A binder for the DNA-binding helix-turn-helix protein from Bacillota faces a surface of mixed chemistry. Nonpolar side chains on a helix lie between flexible glutamines and a loop bearing a charged aspartate. Covering nonpolar groups is generally favorable, but stripping water from their polar neighbors costs energy unless new hydrogen bonds repay it.

Target sequence: MLMAVQYNKLFKMMIDRKMTNNQLAKQAGISLNIITRLKRDEYIAMQTIEKICIALDCGVDDILEFIPESQQ

Starting nanobody: QVQLVESGGGMVQPGGSLRLSCAASGFTFSSHSMSWVRRAPGKGPEWVSYISSKWGAGLYADSVKGRFTISRDNAKNTLYLQMNSLKPEDTALYYCARGPYINLNYDYWGQGTQVTVSS

The predicted pose of the binder on its target:
Amino acid sequence: MLMAVQYNKLFKMMIDRKMTNNQLAKQAGISLNIITRLKRDEYIAMQTIEKICIALDCGVDDILEFIPESQQ
Amino acid sequence: QVQLVESGGGMVQPGGSLRLSCAASGFTFSSHSMSWVRRAPGKGPEWVSYISSKWGAGLYADSVKGRFTISRDNAKNTLYLQMNSLKPEDTALYYCARGPYINLNYDYWGQGTQVTVSS
């Protein structure tokens, strides 16, 4: 069974916190290109995921999930 | 009632050090991320540093990285900022604020403590 990563939780959290892409990039120390890749549900280096979790004071389960590809 | 009270400011010569404290009360300190924000004369608020509650990790603005260290003592409900190698441009009113840095929309602020760096 193949799984796909989704970052819908991250972007929902950004909406709830009224946070812009530029603010996330600055706070986490990541590029805007990384945010574009997150919007495309691409796999991202774990070091980058760590930076996001520290900046948002959250766990990995708060920003991503793995979804079976048949549910896409 | 949430209260944040800063202390430890003062006058210091360039190259000197100061340690700021922020006493917190009225909430569960250990479960909230905290920030230091400063306001220099004639300028708007500038985020200085942030410490996560979940990870204990600190983040810093580029202008203070390597010179300032944020820390917290959850048993004492106290946030700290150790400021070393102080420069005249660090002169500002320093605020303790509750919440994440991201949008500078902190729900509670302290009154601030003045730091003045001059010869």
């Amino acid at each position: 069974m193949l799984m796909a990563v989704q970052y819908n939780k991250l972007f929902k959290m950004m909406i709830d916190r009224k946070m812009t892409n530029n603010q996330l990039a600055k706070q986490a120390g990541i590029s805007l290109n990384i945010i574009t890749r997150l919007k495309r549900d691409e796999y991202i280096a774990m070091q980058t995921i760590e930076k996001i979790c520290i900046a948002l004071d959250c766990g990995v389960d708060d920003i991503l999930e793995f979804i079976p590809e048949s549910q896409q | 009632q949430v209260q944040l009270v800063e202390s430890g400011g003062g006058m210091v010569q360039p190259g000197g050090s100061l340690r700021l404290s922020c006493a917190a009360s009225g909430f569960t300190f250990s479960s909230h991320s905290m920030s230091w924000v400063r306001r220099a004369p004639g300028k708007g608020p500038e985020w200085v540093s942030y410490i996560s509650s979940k990870w204990g990790a600190g983040l810093y603005a580029d202008s203070v990285k390597g010179r300032f260290t944020i820390s917290r003592d959850n048993a004492k409900n106290t946030l700290y900022l150790q400021m070393n190698s102080l420069k005249p441009e660090d002169t500002a009113l320093y605020y303790c604020a509750r919440g994440p840095y991201i949008n500078l929309n902190y729900d509670y602020w302290g009154q601030g403590t003045q730091v003045t760096v001059s010869s």

All structures and binding effects described here are computed predictions, and none has been measured. Residues are numbered sequentially along each chain, and CDR1, CDR2 and CDR3 are the nanobody's binding loops.

## Candidate 1: Ser53 to Leu

The binder's Ser53, in CDR2, hydrogen-bonds to target Asp57 through both backbone and side chain. The sequence containing Leu is predicted to bind more loosely than the start, which remains the running best. No reliable pose emerges, but leucine lacks a hydroxyl and probably makes a poor neighbor for a carboxylate.

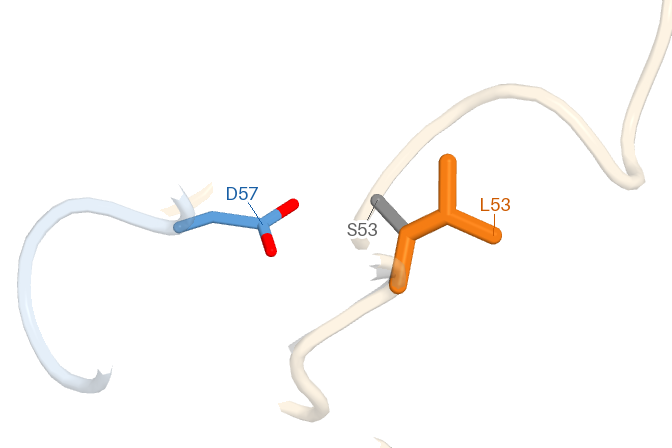
Ser53 to Leu beside target Asp57, with the old side chain gray, the new one orange and the target blue. In every panel, a dashed line is a polar contact in that particular model; the text follows the consensus of the predictions, so the two can differ.

## Candidate 2: Ser53 to Lys, Leu59 to Trp, Ile102 to Lys

Ser53 bonds to target Asp57, CDR2's Leu59 rests against target Ile54 and Ala55, and CDR3's Ile102 meets target Gln23 and Gln27. Introducing these swaps greatly decreases predicted affinity. The complex cannot be modelled with confidence; crowding by larger side chains is plausible, but no single swap can be blamed.

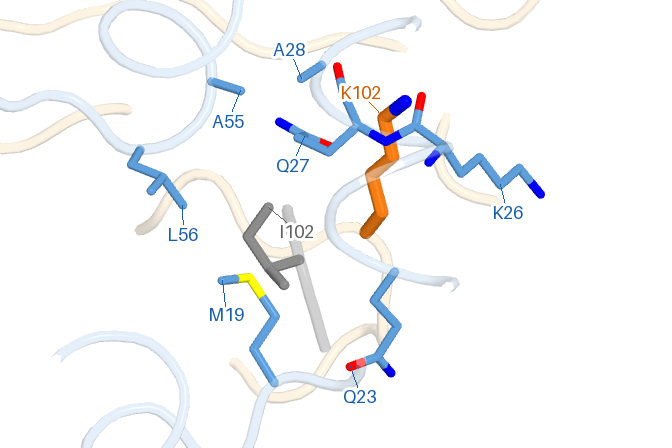
Ile102 to Lys, overlaid on the earlier pose near target Gln23, Lys26 and Gln27.

## Candidate 3: Leu59 to Ile

Here only Leu59, which covers target Ile54 and Ala55, changes. The takeaway is that predicted binding holds about steady, and leucine stays. Isoleucine touches the same residues, suggesting that this patch accepts either branching pattern in a nonpolar side chain of this size.

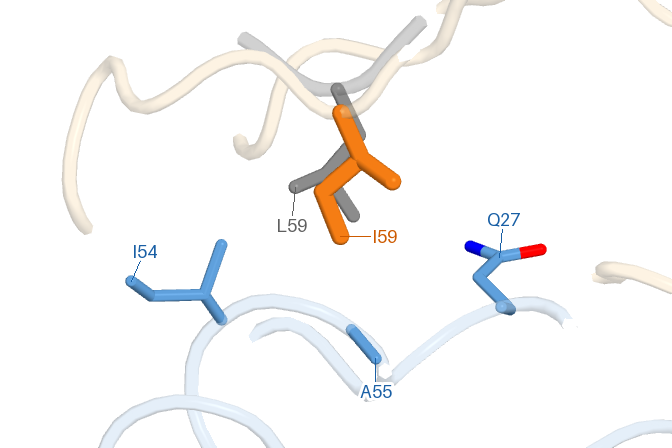
Leu59 to Ile beside target Gln27, Ile54 and Ala55.

## Candidate 4: Trp55 to Tyr, Ala57 to Val, Pro100 to Phe

In CDR2, Trp55 lies against target Cys53 and Ile54 and bonds to the target backbone at Cys53 and Cys58, while Ala57 touches target Ile54. CDR3's Pro100 only grazes target Arg17. In the modelled complex, this variant binds more favorably than the running best and replaces it.

Tyr55 contacts target Cys53, Ile54 and Cys58, keeping the backbone bond to Cys58, and Val57 stays on target Ile54. Phe100 packs against target Gln27 and Ala55, with its backbone bonded to Gln27. The binder's Asn103 also trades target Arg17 for Gln23. Fuller nonpolar coverage may explain the gain, though this comparison cannot divide the credit.

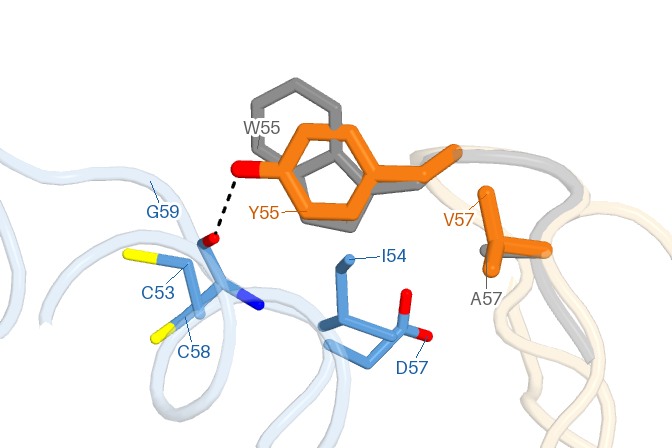
Trp55 to Tyr and Ala57 to Val near target Cys53, Ile54 and Cys58.

## Candidate 5: Lys54 to Tyr

CDR2's Lys54 lies along target Asp57, Cys58 and Gly59, bonding to Asp57 through its backbone. The sequence containing Tyr is predicted to bind more loosely, so lysine stays. Those contacts persist, and binder Tyr101 gains others with target Arg17 and Met19, so contacts do not explain the decline. Losing a positive charge near the aspartate might.

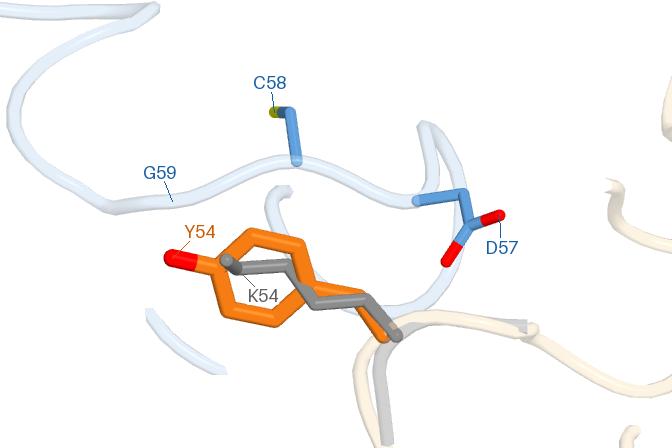
Lys54 to Tyr beside target Asp57, Cys58 and Gly59.

## Candidate 6: Tyr101 to Asp

Tyr101, in CDR3, scarcely reaches target Gln27. Introducing Asp increases the computed affinity, and the swap is carried forward. Asp101 hydrogen-bonds to target Gln23, and binder Tyr50 gains packing against target Ile54. These gains apparently outweigh the loss of Phe100's backbone bond to target Gln27 and Asn103's packing against target Gln23. A carboxylate is a good acceptor for a glutamine's amide hydrogens.

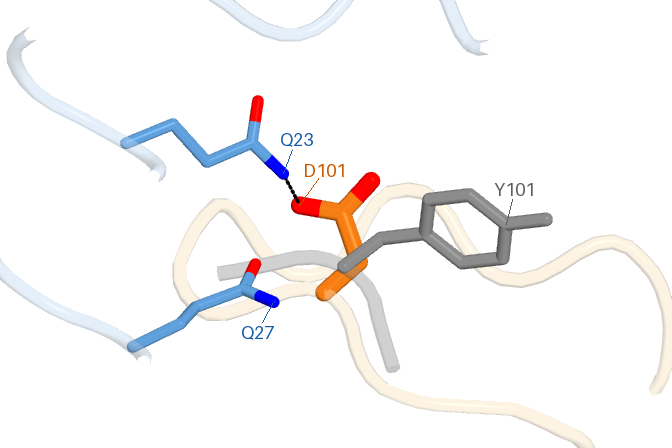
Tyr101 to Asp beside target Gln23 and Gln27.

## Candidate 7: Lys54 to Thr, Phe100 to Val, Ile102 to Phe

Lys54 contacts target Asp57 and Cys58, Phe100 covers target Gln27 and Ala55, and Ile102 meets target Gln23, Lys26 and Gln27. The verdict is that predicted binding deteriorates sharply. With no dependable pose the cause is uncertain, although shrinking one CDR3 side chain while enlarging another could spoil the fit.

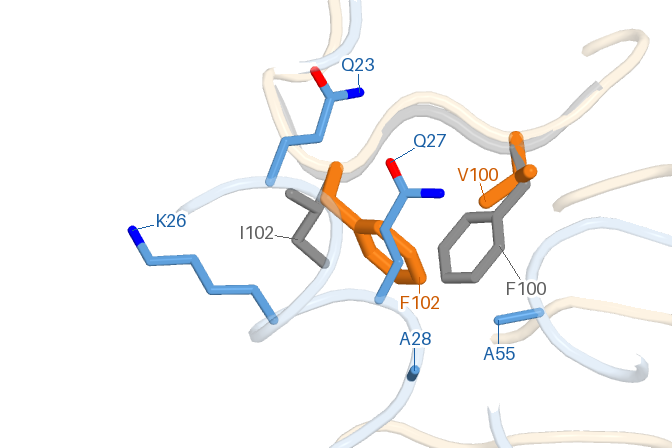
Ile102 to Phe and Phe100 to Val, overlaid on the earlier pose near target Gln23, Gln27 and Ala55.

## Candidate 8: Ser53 to Arg

Ser53 still hydrogen-bonds to target Asp57. The Arg variant is computed to bind far less favorably than the running best, and its placement is uncertain. Although arginine offers a complementary charge, this result and the leucine swap both suggest that the position needs a small hydrogen-bond donor.

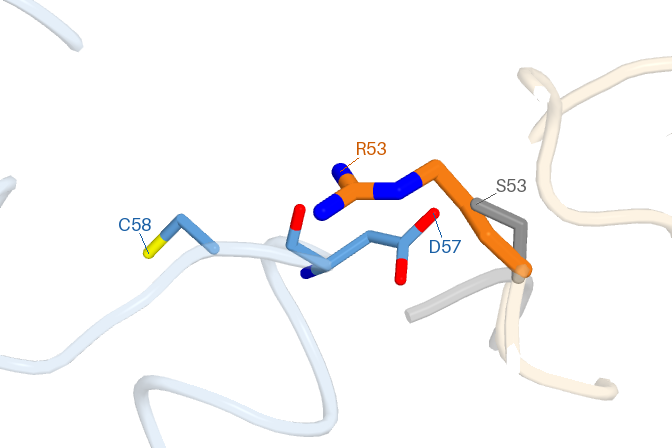
Ser53 to Arg, overlaid on the earlier pose beside target Asp57 and Cys58.

## Candidate 9: Lys54 to Tyr, Leu59 to Tyr, Ile102 to His

Lys54 adjoins target Asp57 and Cys58, Leu59 covers target Ile54 and Ala55, and Ile102 touches target Gln23, Lys26 and Gln27. The sequence containing these swaps is expected to bind much more loosely. It yields no trustworthy pose. Tyr54 is already unfavorable alone, and replacing aliphatic side chains with polar rings may add to the cost.

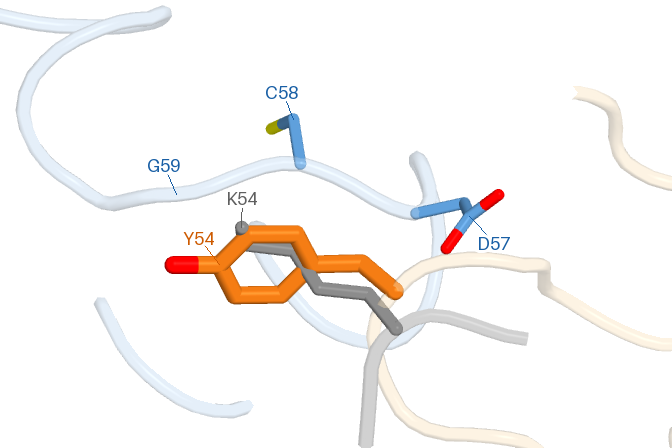
Lys54 to Tyr near target Asp57, Cys58 and Gly59.

## Candidate 10: Ser52 to Arg, Ser53 to Lys, Phe100 to Gln

CDR2's Ser52 brushes target Ile54 and Asp57, Ser53 bonds to that aspartate, and Phe100 covers target Gln27 and Ala55. Introducing these swaps greatly lowers predicted affinity. The new contacts are unresolved, but crowding in CDR2 and loss of the aromatic ring could each contribute.

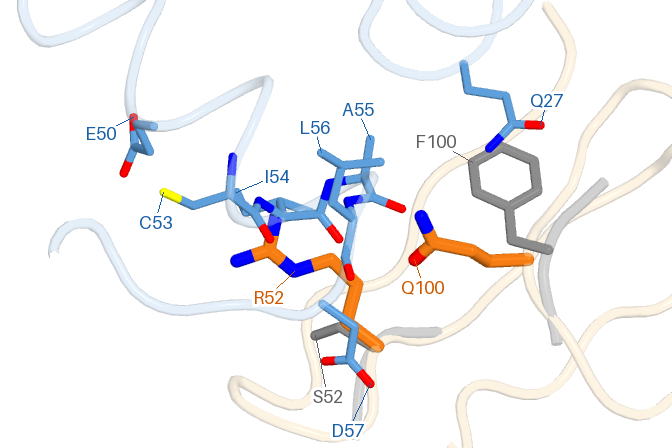
Phe100 to Gln and Ser52 to Arg, overlaid on the earlier pose near target Gln27, Ile54, Ala55 and Asp57.

## Candidate 11: Ser33 to Pro

In the running best, still candidate 6, CDR1's Ser33 makes only glancing contact with target Asp57. The takeaway for Pro is that predicted binding improves, giving a new running best. Its ring packs against the aspartate, probably filling a small space, and may also stiffen the binder's loop.

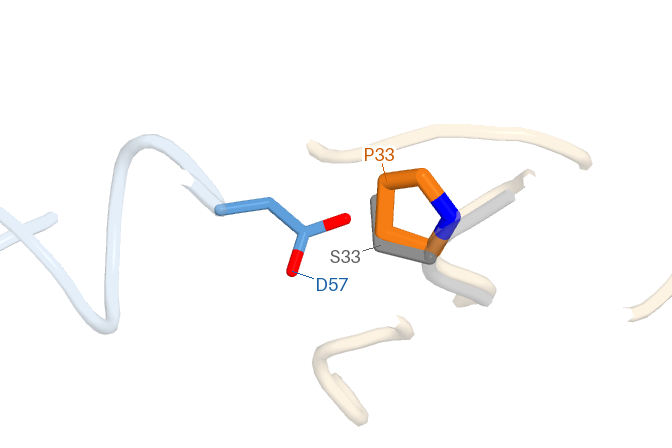
Ser33 to Pro beside target Asp57.

## Candidate 12: Pro33 to His

Pro33 now rests against target Asp57. The His variant is modelled as binding far less favorably than the running best. No clear pose results, but since serine and proline are both accommodated, histidine may simply be too large.

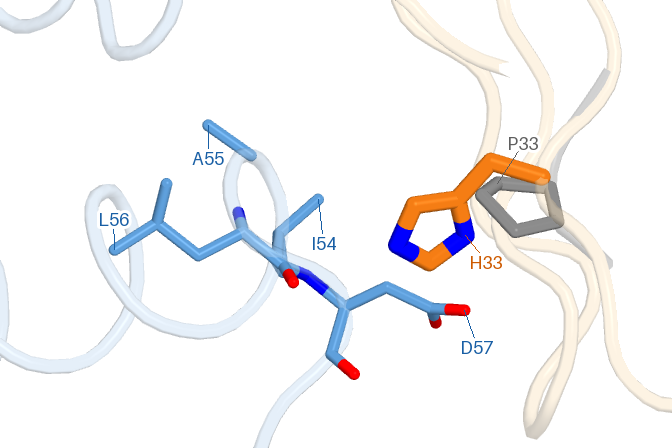
Pro33 to His, overlaid on the earlier pose near target Ile54 through Asp57.

## Candidate 13: Asp101 to Trp

Asp101 hydrogen-bonds to target Gln23. The sequence containing Trp is predicted to bind much more loosely. Tryptophan gives up that bond and leans on target Lys26 and Gln27. Binder Phe100 leaves target Ala55 for Arg17, Leu56 and Asp57, while binder Tyr50 loses its packing against target Ile54. The bulky ring seems to disturb the surrounding interface.

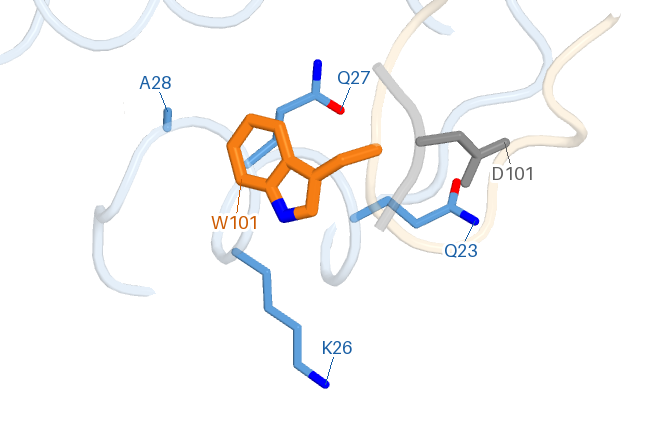
Asp101 to Trp near target Gln23, Lys26 and Gln27.

## Candidate 14: Tyr55 to Trp, Asp101 to Gly, Ile102 to Val

Tyr55 covers target Cys53, Ile54 and Cys58, Asp101 bonds to target Gln23, and Ile102 contacts target Gln27. Introducing these swaps sharply decreases computed affinity.

Trp55 loses contact with target Cys53 and Gly101 lacks the bond to target Gln23, although Val102 reaches target Gln23, Lys26 and Gln27. Elsewhere, binder Tyr50, Ser52 and Leu59 gain contacts, but Tyr50 no longer packs against target Ile54, nor Phe100 against target Gln27 and Ala55. The losses probably dominate, though no swap is isolated.

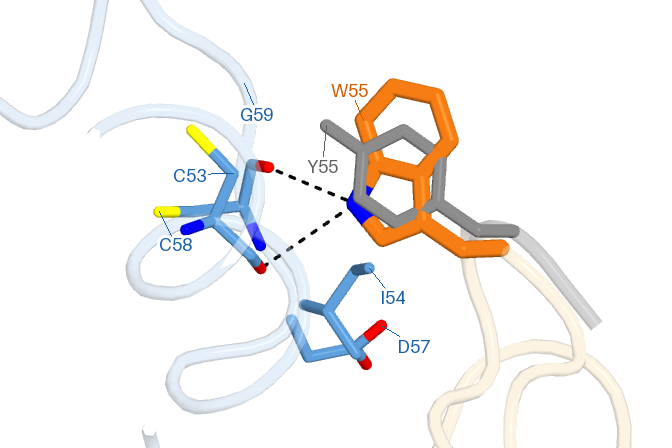
Tyr55 to Trp near target Cys53, Ile54 and Cys58.

## Candidate 15: Phe100 to Pro

Phe100 covers target Gln27 and Ala55 and, in the running best, bonds to Gln27 through its backbone. The verdict on restoring proline is that predicted binding deteriorates greatly. The backbone bond survives, but the packing disappears, as does Asp101's bond to target Gln23. The ring therefore appears both to cover the target and to position its neighbor.

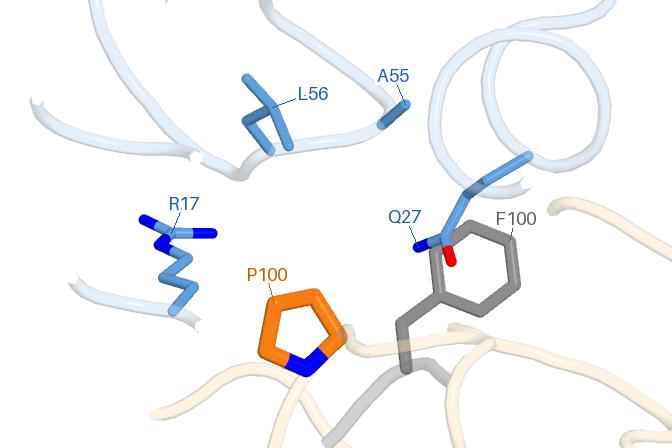
Phe100 to Pro near target Arg17, Gln27 and Ala55.

## Candidate 16: Tyr55 to Asn

Tyr55 spans target Cys53, Ile54 and Cys58 and bonds to the Cys58 backbone. In the modelled complex, the Asn variant binds less favorably than the running best. Asparagine merely skims target Ile54 and is probably too short to replace the ring; a new bond from binder Ser52 to target Asp57 does not compensate.

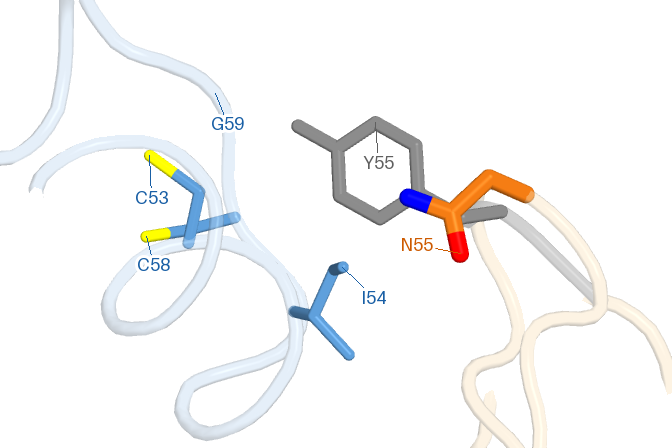
Tyr55 to Asn near target Cys53, Ile54 and Cys58.

## What the target asks of a binder

Candidate 11 is the best overall, with predicted binding far better than the start. It carries Ser33 to Pro, Trp55 to Tyr, Ala57 to Val, Pro100 to Phe and Tyr101 to Asp.

Its sequence: QVQLVESGGGMVQPGGSLRLSCAASGFTFSSHPMSWVRRAPGKGPEWVSYISSKYGVGLYADSVKGRFTISRDNAKNTLYLQMNSLKPEDTALYYCARGFDINLNYDYWGQGTQVTVSS

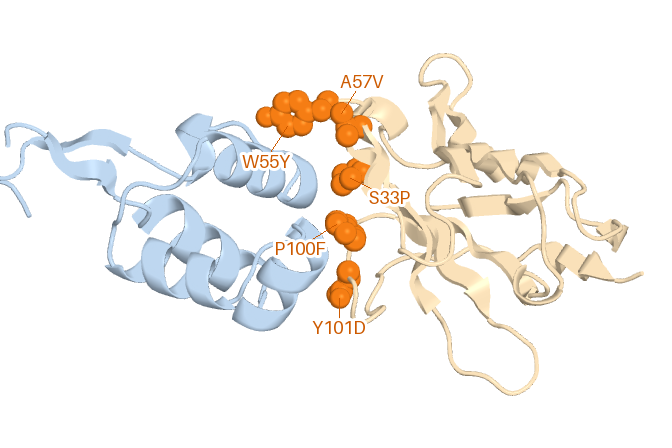
The final complex, with the target pale blue, the binder pale orange and side chains that differ from the start as orange spheres.

Around target Asp57, the predictions favor a compact Pro33, a small hydrogen-bonding Ser53, and Lys54 alongside. Over target Cys53, Ile54 and Ala55, the preferred design places Tyr55, whose ring is long enough to reach the loop backbone, and aliphatic side chains at binder positions 57 and 59, with Leu or Ile serving at the latter. Binder Tyr50 also packs and hydrogen-bonds here, though it is never varied. Toward target Gln23 and Gln27, the predictions favor an aromatic Phe100 and a short acceptor, Asp101, with Ile102 beside them.

They argue against bulk at binder positions 33, 53 and 101, tyrosine at 54, and removal of the aromatic rings at 55 and 100. Even next to the target's aspartate, a positive charge appears to be no substitute for a side chain that fits.